Client: A methionine sits in a loop of my target, a DUF1488 domain-containing protein, just past two aspartates. A 93-residue minibinder is modelled against that loop and the nearby strands.

The target is: MPLLTDPDSAFIRTERGVAFAMREGSTRQACLVTMEALQDMRTKYHADALETSEEEVFQARRPEIEAIARAKFDRGDLSDDGMVEVRAADIS

The starting binder is: MNAEELKERILELARRIASSDDKREIGRNFKEAGKLFIELRAEDPELAKEALKEVIEIAKGMPKDERDIFLFRFAQIAPDAGDYEGRDLGLNQ

Computed backbone of the complex, before any changes:
Amino acid sequence: MPLLTDPDSAFIRTERGVAFAMREGSTRQACLVTMEALQDMRTKYHADALETSEEEVFQARRPEIEAIARAKFDRGDLSDDGMVEVRAADIS
Amino acid sequence: MNAEELKERILELARRIASSDDKREIGRNFKEAGKLFIELRAEDPELAKEALKEVIEIAKGMPKDERDIFLFRFAQIAPDAGDYEGRDLGLNQ
Repeated sequence: MPLLTDPDSAFIRTERGVAFAMREGSTRQACLVTMEALQDMRTKYHADALETSEEEVFQARRPEIEAIARAKFDRGDLSDDGMVEVRAADIS
Repeated sequence: MNAEELKERILELARRIASSDDKREIGRNFKEAGKLFIELRAEDPELAKEALKEVIEIAKGMPKDERDIFLFRFAQIAPDAGDYEGRDLGLNQ
């Protein structure tokens, strides 16, 4: 069952990265985008990286991050603790 | 299981997650807790709110970074539990 955007748009910054949820039918799938991935996206897409926080990058690029998470989920690429983790290698 | 048994099982799973270094165990226990929470919320919504409050107490014993992800994941299972720290930390940003 495909992951869809969660209408609640919930997220939280952690030391590991930004955790967010996507909808899988009637339940939610926990996802995380790593700090390194967000830093790479900032470099690639935001000319003034010093003014843009990782949370702001996440919010600005959330559709792209969710598309990557959806693709990883579709191929069964979950971390051992059951999260879909978007890593720096996934950004390129 | 009746509602009280569901709550006690959920709390047992939460305690095992909070004390575990084994990612596979953590993943399995979150999956099972999610199924039980959905069932408990359908059976007794007020008891589900109590269970989440007790999960928050369990989280206080965890290192901060583990605690934040733990609470976030439980909050996504039980969205009608009212105000809790994990839900307030980033939901409107």

Consultant: Every structure and outcome here is computed rather than measured. Mutations are always in the binder.

Client: R73, on helix 4, touches target A30 and M83 and hydrogen-bonds to the D81 backbone. How does R73K rank against the start?

Consultant: Far below it in predicted binding, and no reliable pose emerges. Lysine keeps the charge, so arginine's reach or flat guanidinium group probably matters.

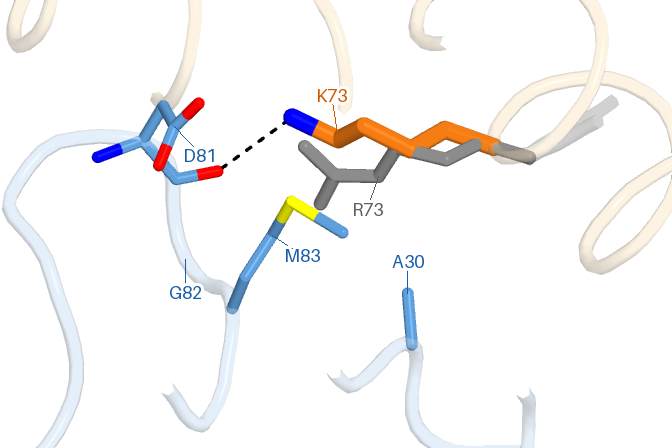
R73K, with the old side chain gray, the new one orange, and target A30, D81 and M83 blue. The close-ups each come from a single predicted structure, whose polar contacts are dashed; the discussion ignores those that don't recur across predictions.

Client: I69, on the same helix, lies against target T14, R16 and M83. Does I69L improve binding?

Consultant: Yes, by prediction, and it becomes the working design. Leucine keeps T14 and M83, while binder R73 gains a salt bridge to target D81. Shifting the side chain's branch may let the helix settle differently.

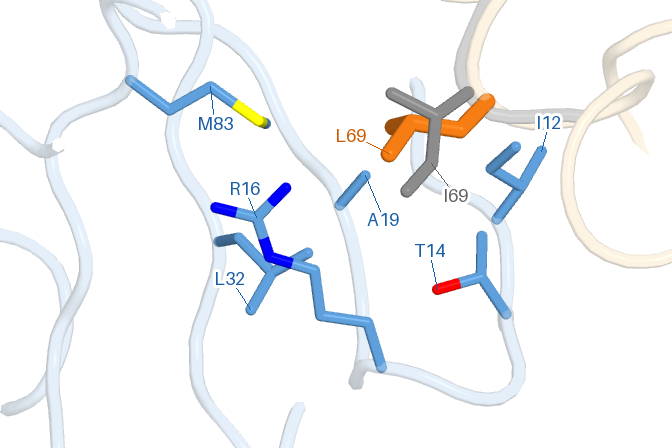
I69L beside target T14, R16 and M83.

Client: R24 contacts target D80, and L91 grazes target I12. Is R24I/L91M better, worse or a tie?

Consultant: A predicted tie, so neither is kept. Isoleucine still meets target D80 and methionine brushes target A10, suggesting position 24 can do without its charge.

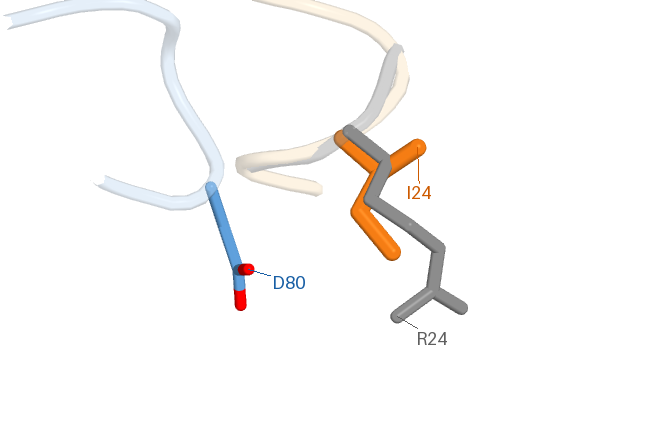
R24I beside target D80.

Client: K23 rests on target D80 and D81, and Q76 on target A21 and R28. Is K23R/Q76I a good idea?

Consultant: It is: predicted affinity rises, and both carry forward. R23 keeps its contacts, though near the like-charged target R16, and I76 adds target A30. A nonpolar side chain plausibly suits those two alanines, but neither mutation is tested alone.

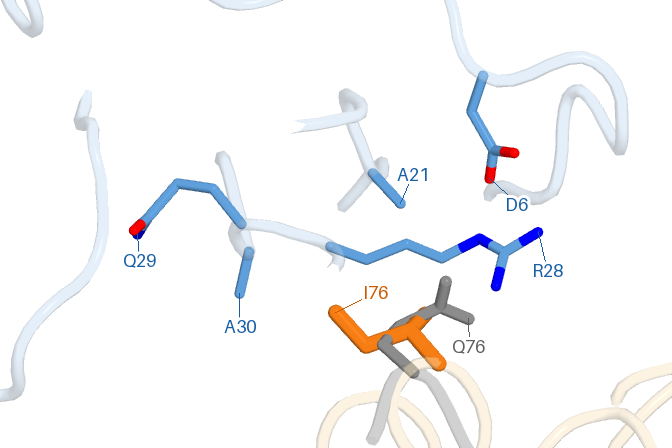
Q76I beside target A21, R28 and A30.

Client: R73 now touches target M83 and holds D81 by hydrogen bond and salt bridge. Where does R73N rank?

Consultant: Far below the working design, as computed. Asparagine only skims target A30 and M83, and binder I26 loses target D81. The side chain seems too short to secure the loop.

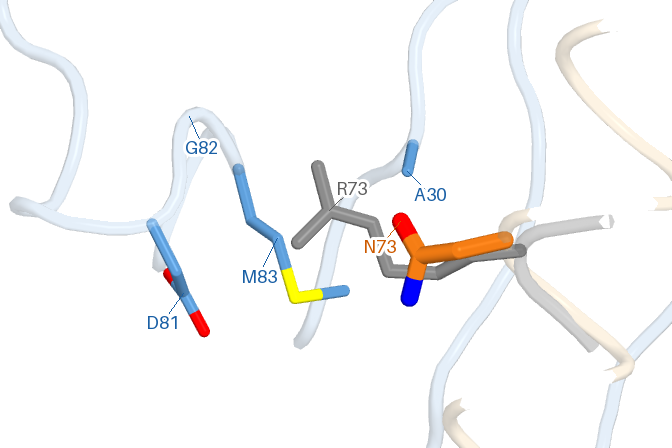
R73N beside target A30, D81 and M83.

Client: E43, on helix 2, has no lasting target contact. Does E43K help?

Consultant: No, it is predicted to be roughly neutral and is dropped. Lysine finds no partner either, so the charge reversal is probably too remote to matter.

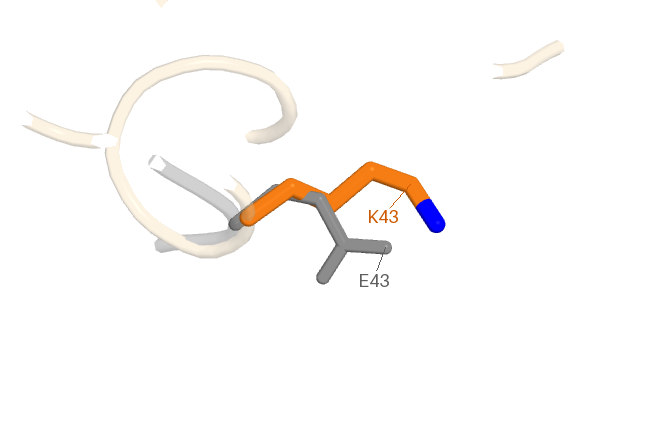
E43K, with no target residue near enough to draw.

Client: F72 nestles against target A10, F11, I12, A19 and F20, while L89 has no stable contact. How would you label F72L/L89Y?

Consultant: Far worse in the predictions. L72 retains only target I12 and A19, and Y89 grazes I12. Binder L91 gains target A10, while binder I26 loses target D81. I suspect the lost ring at 72, though the pair cannot establish that.

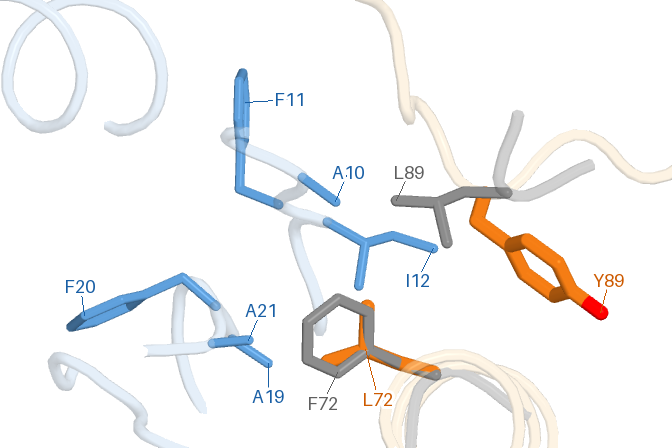
F72L/L89Y beside target A10, F11, I12, A19 and F20.

Client: P79, in helix 4, just brushes target R28. Good idea or bad, P79A?

Consultant: Good: expected affinity rises, and it joins the working design. Alanine sits against R28, and binder D80 now touches target T27 and grips R28 by a salt bridge and a hydrogen bond to its backbone. Removing proline may relax the helix and position that neighbour.

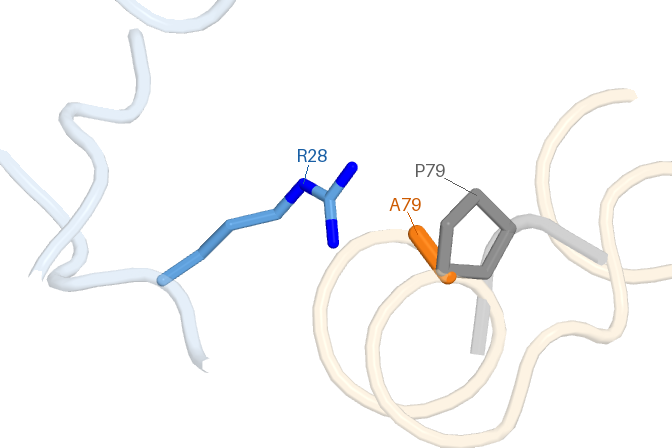
P79A beside target R28.

Client: G27 hardly reaches target D80 and D81. How does G27F rank?

Consultant: Level in predicted binding, so glycine stays. The ring lies on target D81 and G82, but this polar loop may offer it little reward.

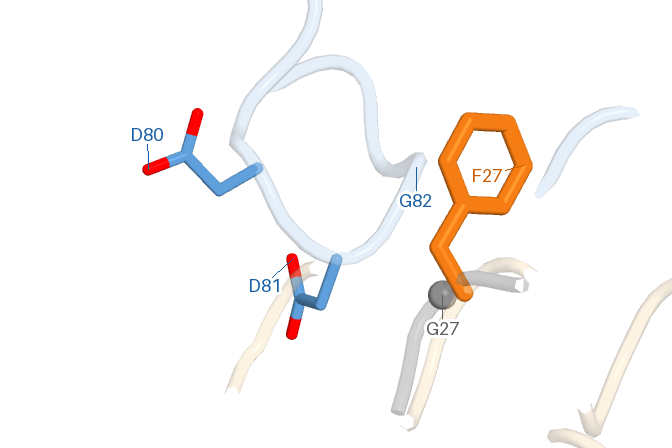
G27F beside target D80, D81 and G82.

Client: D65 touches target E15, and L69 now meets target R16, L32 and M83. Does D65Y/L69I improve binding?

Consultant: Yes, as modelled, and both are kept. Tyrosine spans target T14, E15 and R16, while the restored isoleucine touches only M83. Binder R23 trades its closeness to target R16 for a salt bridge with D81, and binder R73 regains target A30. Replacing an acid beside E15 with a broad ring may explain the gain, but the two mutations' effects are not separated.

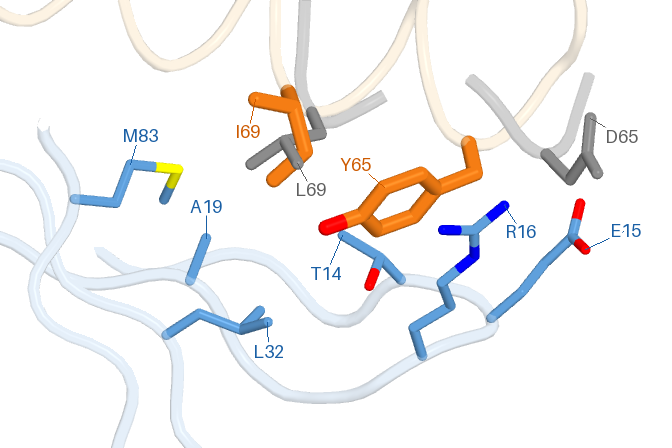
D65Y/L69I beside target T14, E15, R16 and M83.

Client: F72 currently covers target F11, I12, A19 and F20. Is F72L alone better, worse or tied?

Consultant: Far worse, by prediction. Leucine loses F11, although binder D68 and L91 pick up target I12. This isolates position 72 and suggests the patch needs a broad aromatic surface.

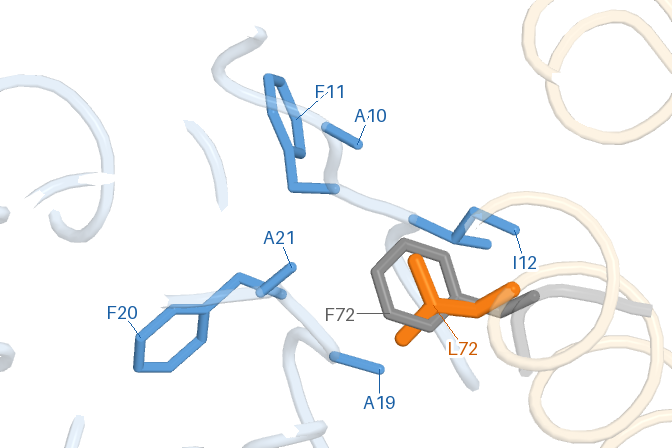
F72L beside target F11, I12, A19 and F20.

Client: R73 contacts target A30 and M83 and bonds to the D81 backbone. Is R73Y a good idea?

Consultant: A bad one; predicted binding drops sharply. Tyrosine keeps those contacts, but binder F72 loses target F11 and binder D80 loosens against target R28. The missing charge or the ring's rigid bulk may be responsible; the local contacts don't explain it.

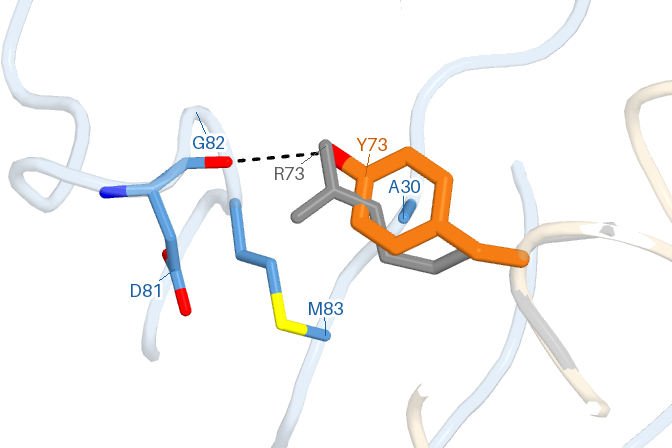
R73Y beside target A30, D81 and M83.

Client: S19 has no regular partner, and A79 leans on target R28. Where does S19R/A79S rank?

Consultant: Level, as computed, so neither is adopted. R19 makes no lasting contact and serine still meets R28, though binder D80 packs less against it. Another small residue seems tolerable at 79.

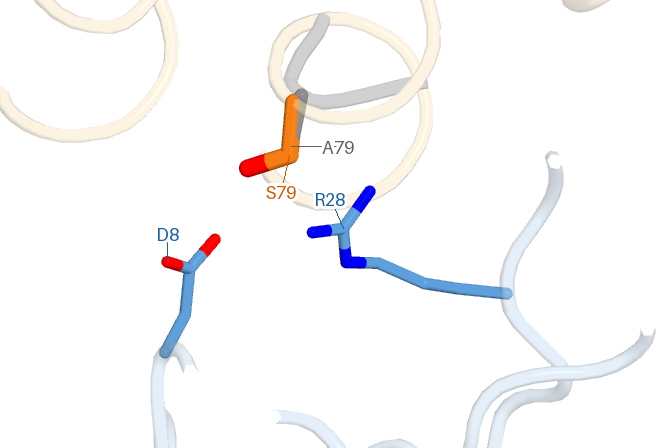
A79S beside target D8 and R28.

Client: A79 touches target R28, while binder D80 touches target T27 and bonds to R28. Does A79V/D80E help?

Consultant: No, it makes predicted binding much worse. Valine scarcely reaches R28. Glutamate keeps T27 and the backbone hydrogen bond but loses the salt bridge, while binder L91 gains target I12. Either larger side chain could upset the close fit.

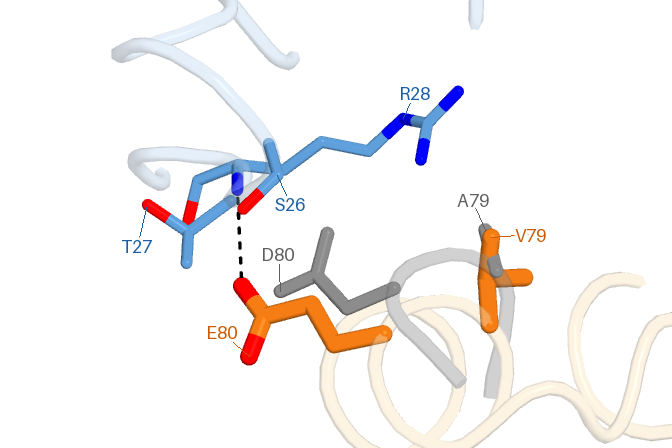
A79V/D80E beside target S26, T27 and R28.

Client: R23 lies on target D80 and D81, with salt bridges to D81 and E85. What is your verdict on R23Q?

Consultant: A computed tie, so arginine stays. Glutamine touches both aspartates without those bridges, and binder R73 gains one to target D81, perhaps compensating.

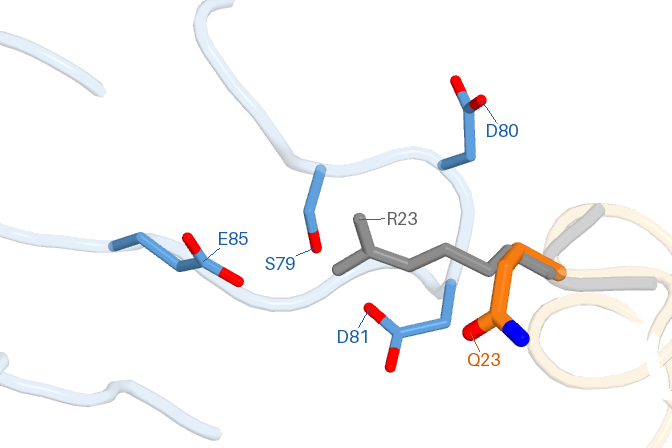
R23Q beside target D80, D81 and E85.

Client: I26 rests against target D81. Is I26M a good or bad idea?

Consultant: Neither, really; predicted binding holds steady and isoleucine stays. Methionine makes the same contact, so either shape apparently serves. Binder R73 gains a salt bridge to target D81 without evident benefit.

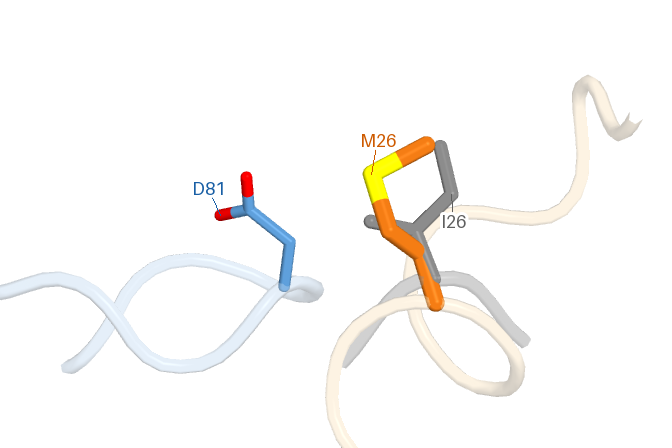
I26M beside target D81.

Client: R73 engages target A30, D81 and M83, and binder D80 engages target T27 and R28. How does R73I/D80S rank?

Consultant: Far below the working design in the predictions, with no dependable pose to inspect. It probably removes two polar anchors, though the other R73 replacements suggest that one loss could suffice.

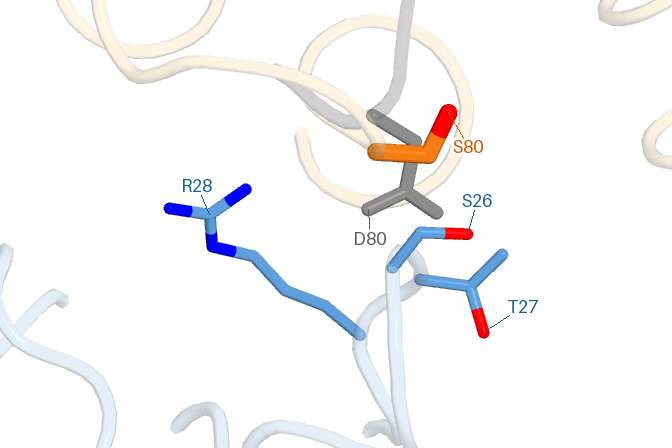
D80S beside target S26, T27 and R28.

Client: F72 sits on target F11, I12, A19 and F20. Does F72Y improve binding?

Consultant: No, it is modelled as roughly neutral, and phenylalanine stays. Tyrosine keeps that packing, adds target A10, and hydrogen-bonds to the backbones of A10 and A21. Those bonds may only repay the cost of taking its hydroxyl out of water.

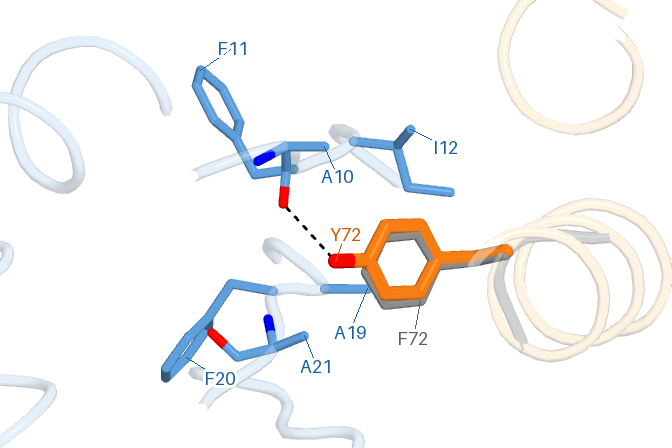
F72Y beside target A10, F11, I12, A19, F20 and A21.

Client: Which design is best overall?

Consultant: The one carrying K23R/D65Y/Q76I/P79A, with isoleucine back at 69. It is predicted to bind far better than the start, with a confidently modelled interface.

Its sequence is: MNAEELKERILELARRIASSDDRREIGRNFKEAGKLFIELRAEDPELAKEALKEVIEIAKGMPKYERDIFLFRFAIIAADAGDYEGRDLGLNQ

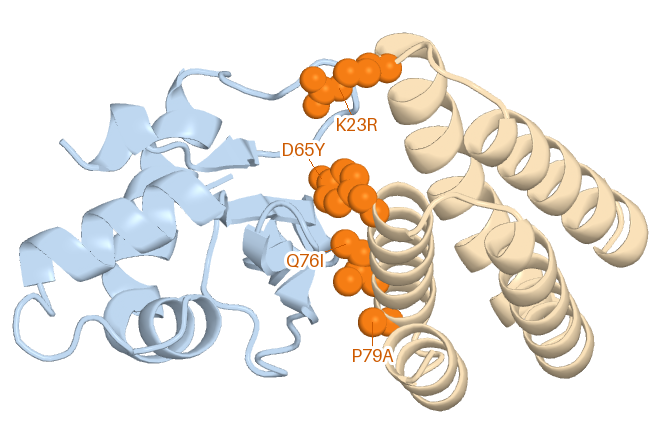
The final complex, with the target pale blue, the binder pale orange and side chains that differ from the start as orange spheres.

Client: So what does this target want from a binder?

Consultant: The predictions favor an interface carried by helix 4. Position 72 needs an aromatic ring, phenylalanine or tyrosine, over target F11, I12, A19 and F20. Position 73 needs arginine, lying along target M83 and reaching the D81 backbone. A small residue at 79 and aspartate at 80 suit target R28. Tyrosine at 65 and isoleucine at 76 also appear favorable, though each arrives with another mutation.

Helix 2 is more forgiving, and added contacts or bonds do not guarantee a predicted gain. The predictions argue against leucine at 72, proline at 79, enlarging 79 and 80 together, and replacing R73, even with lysine.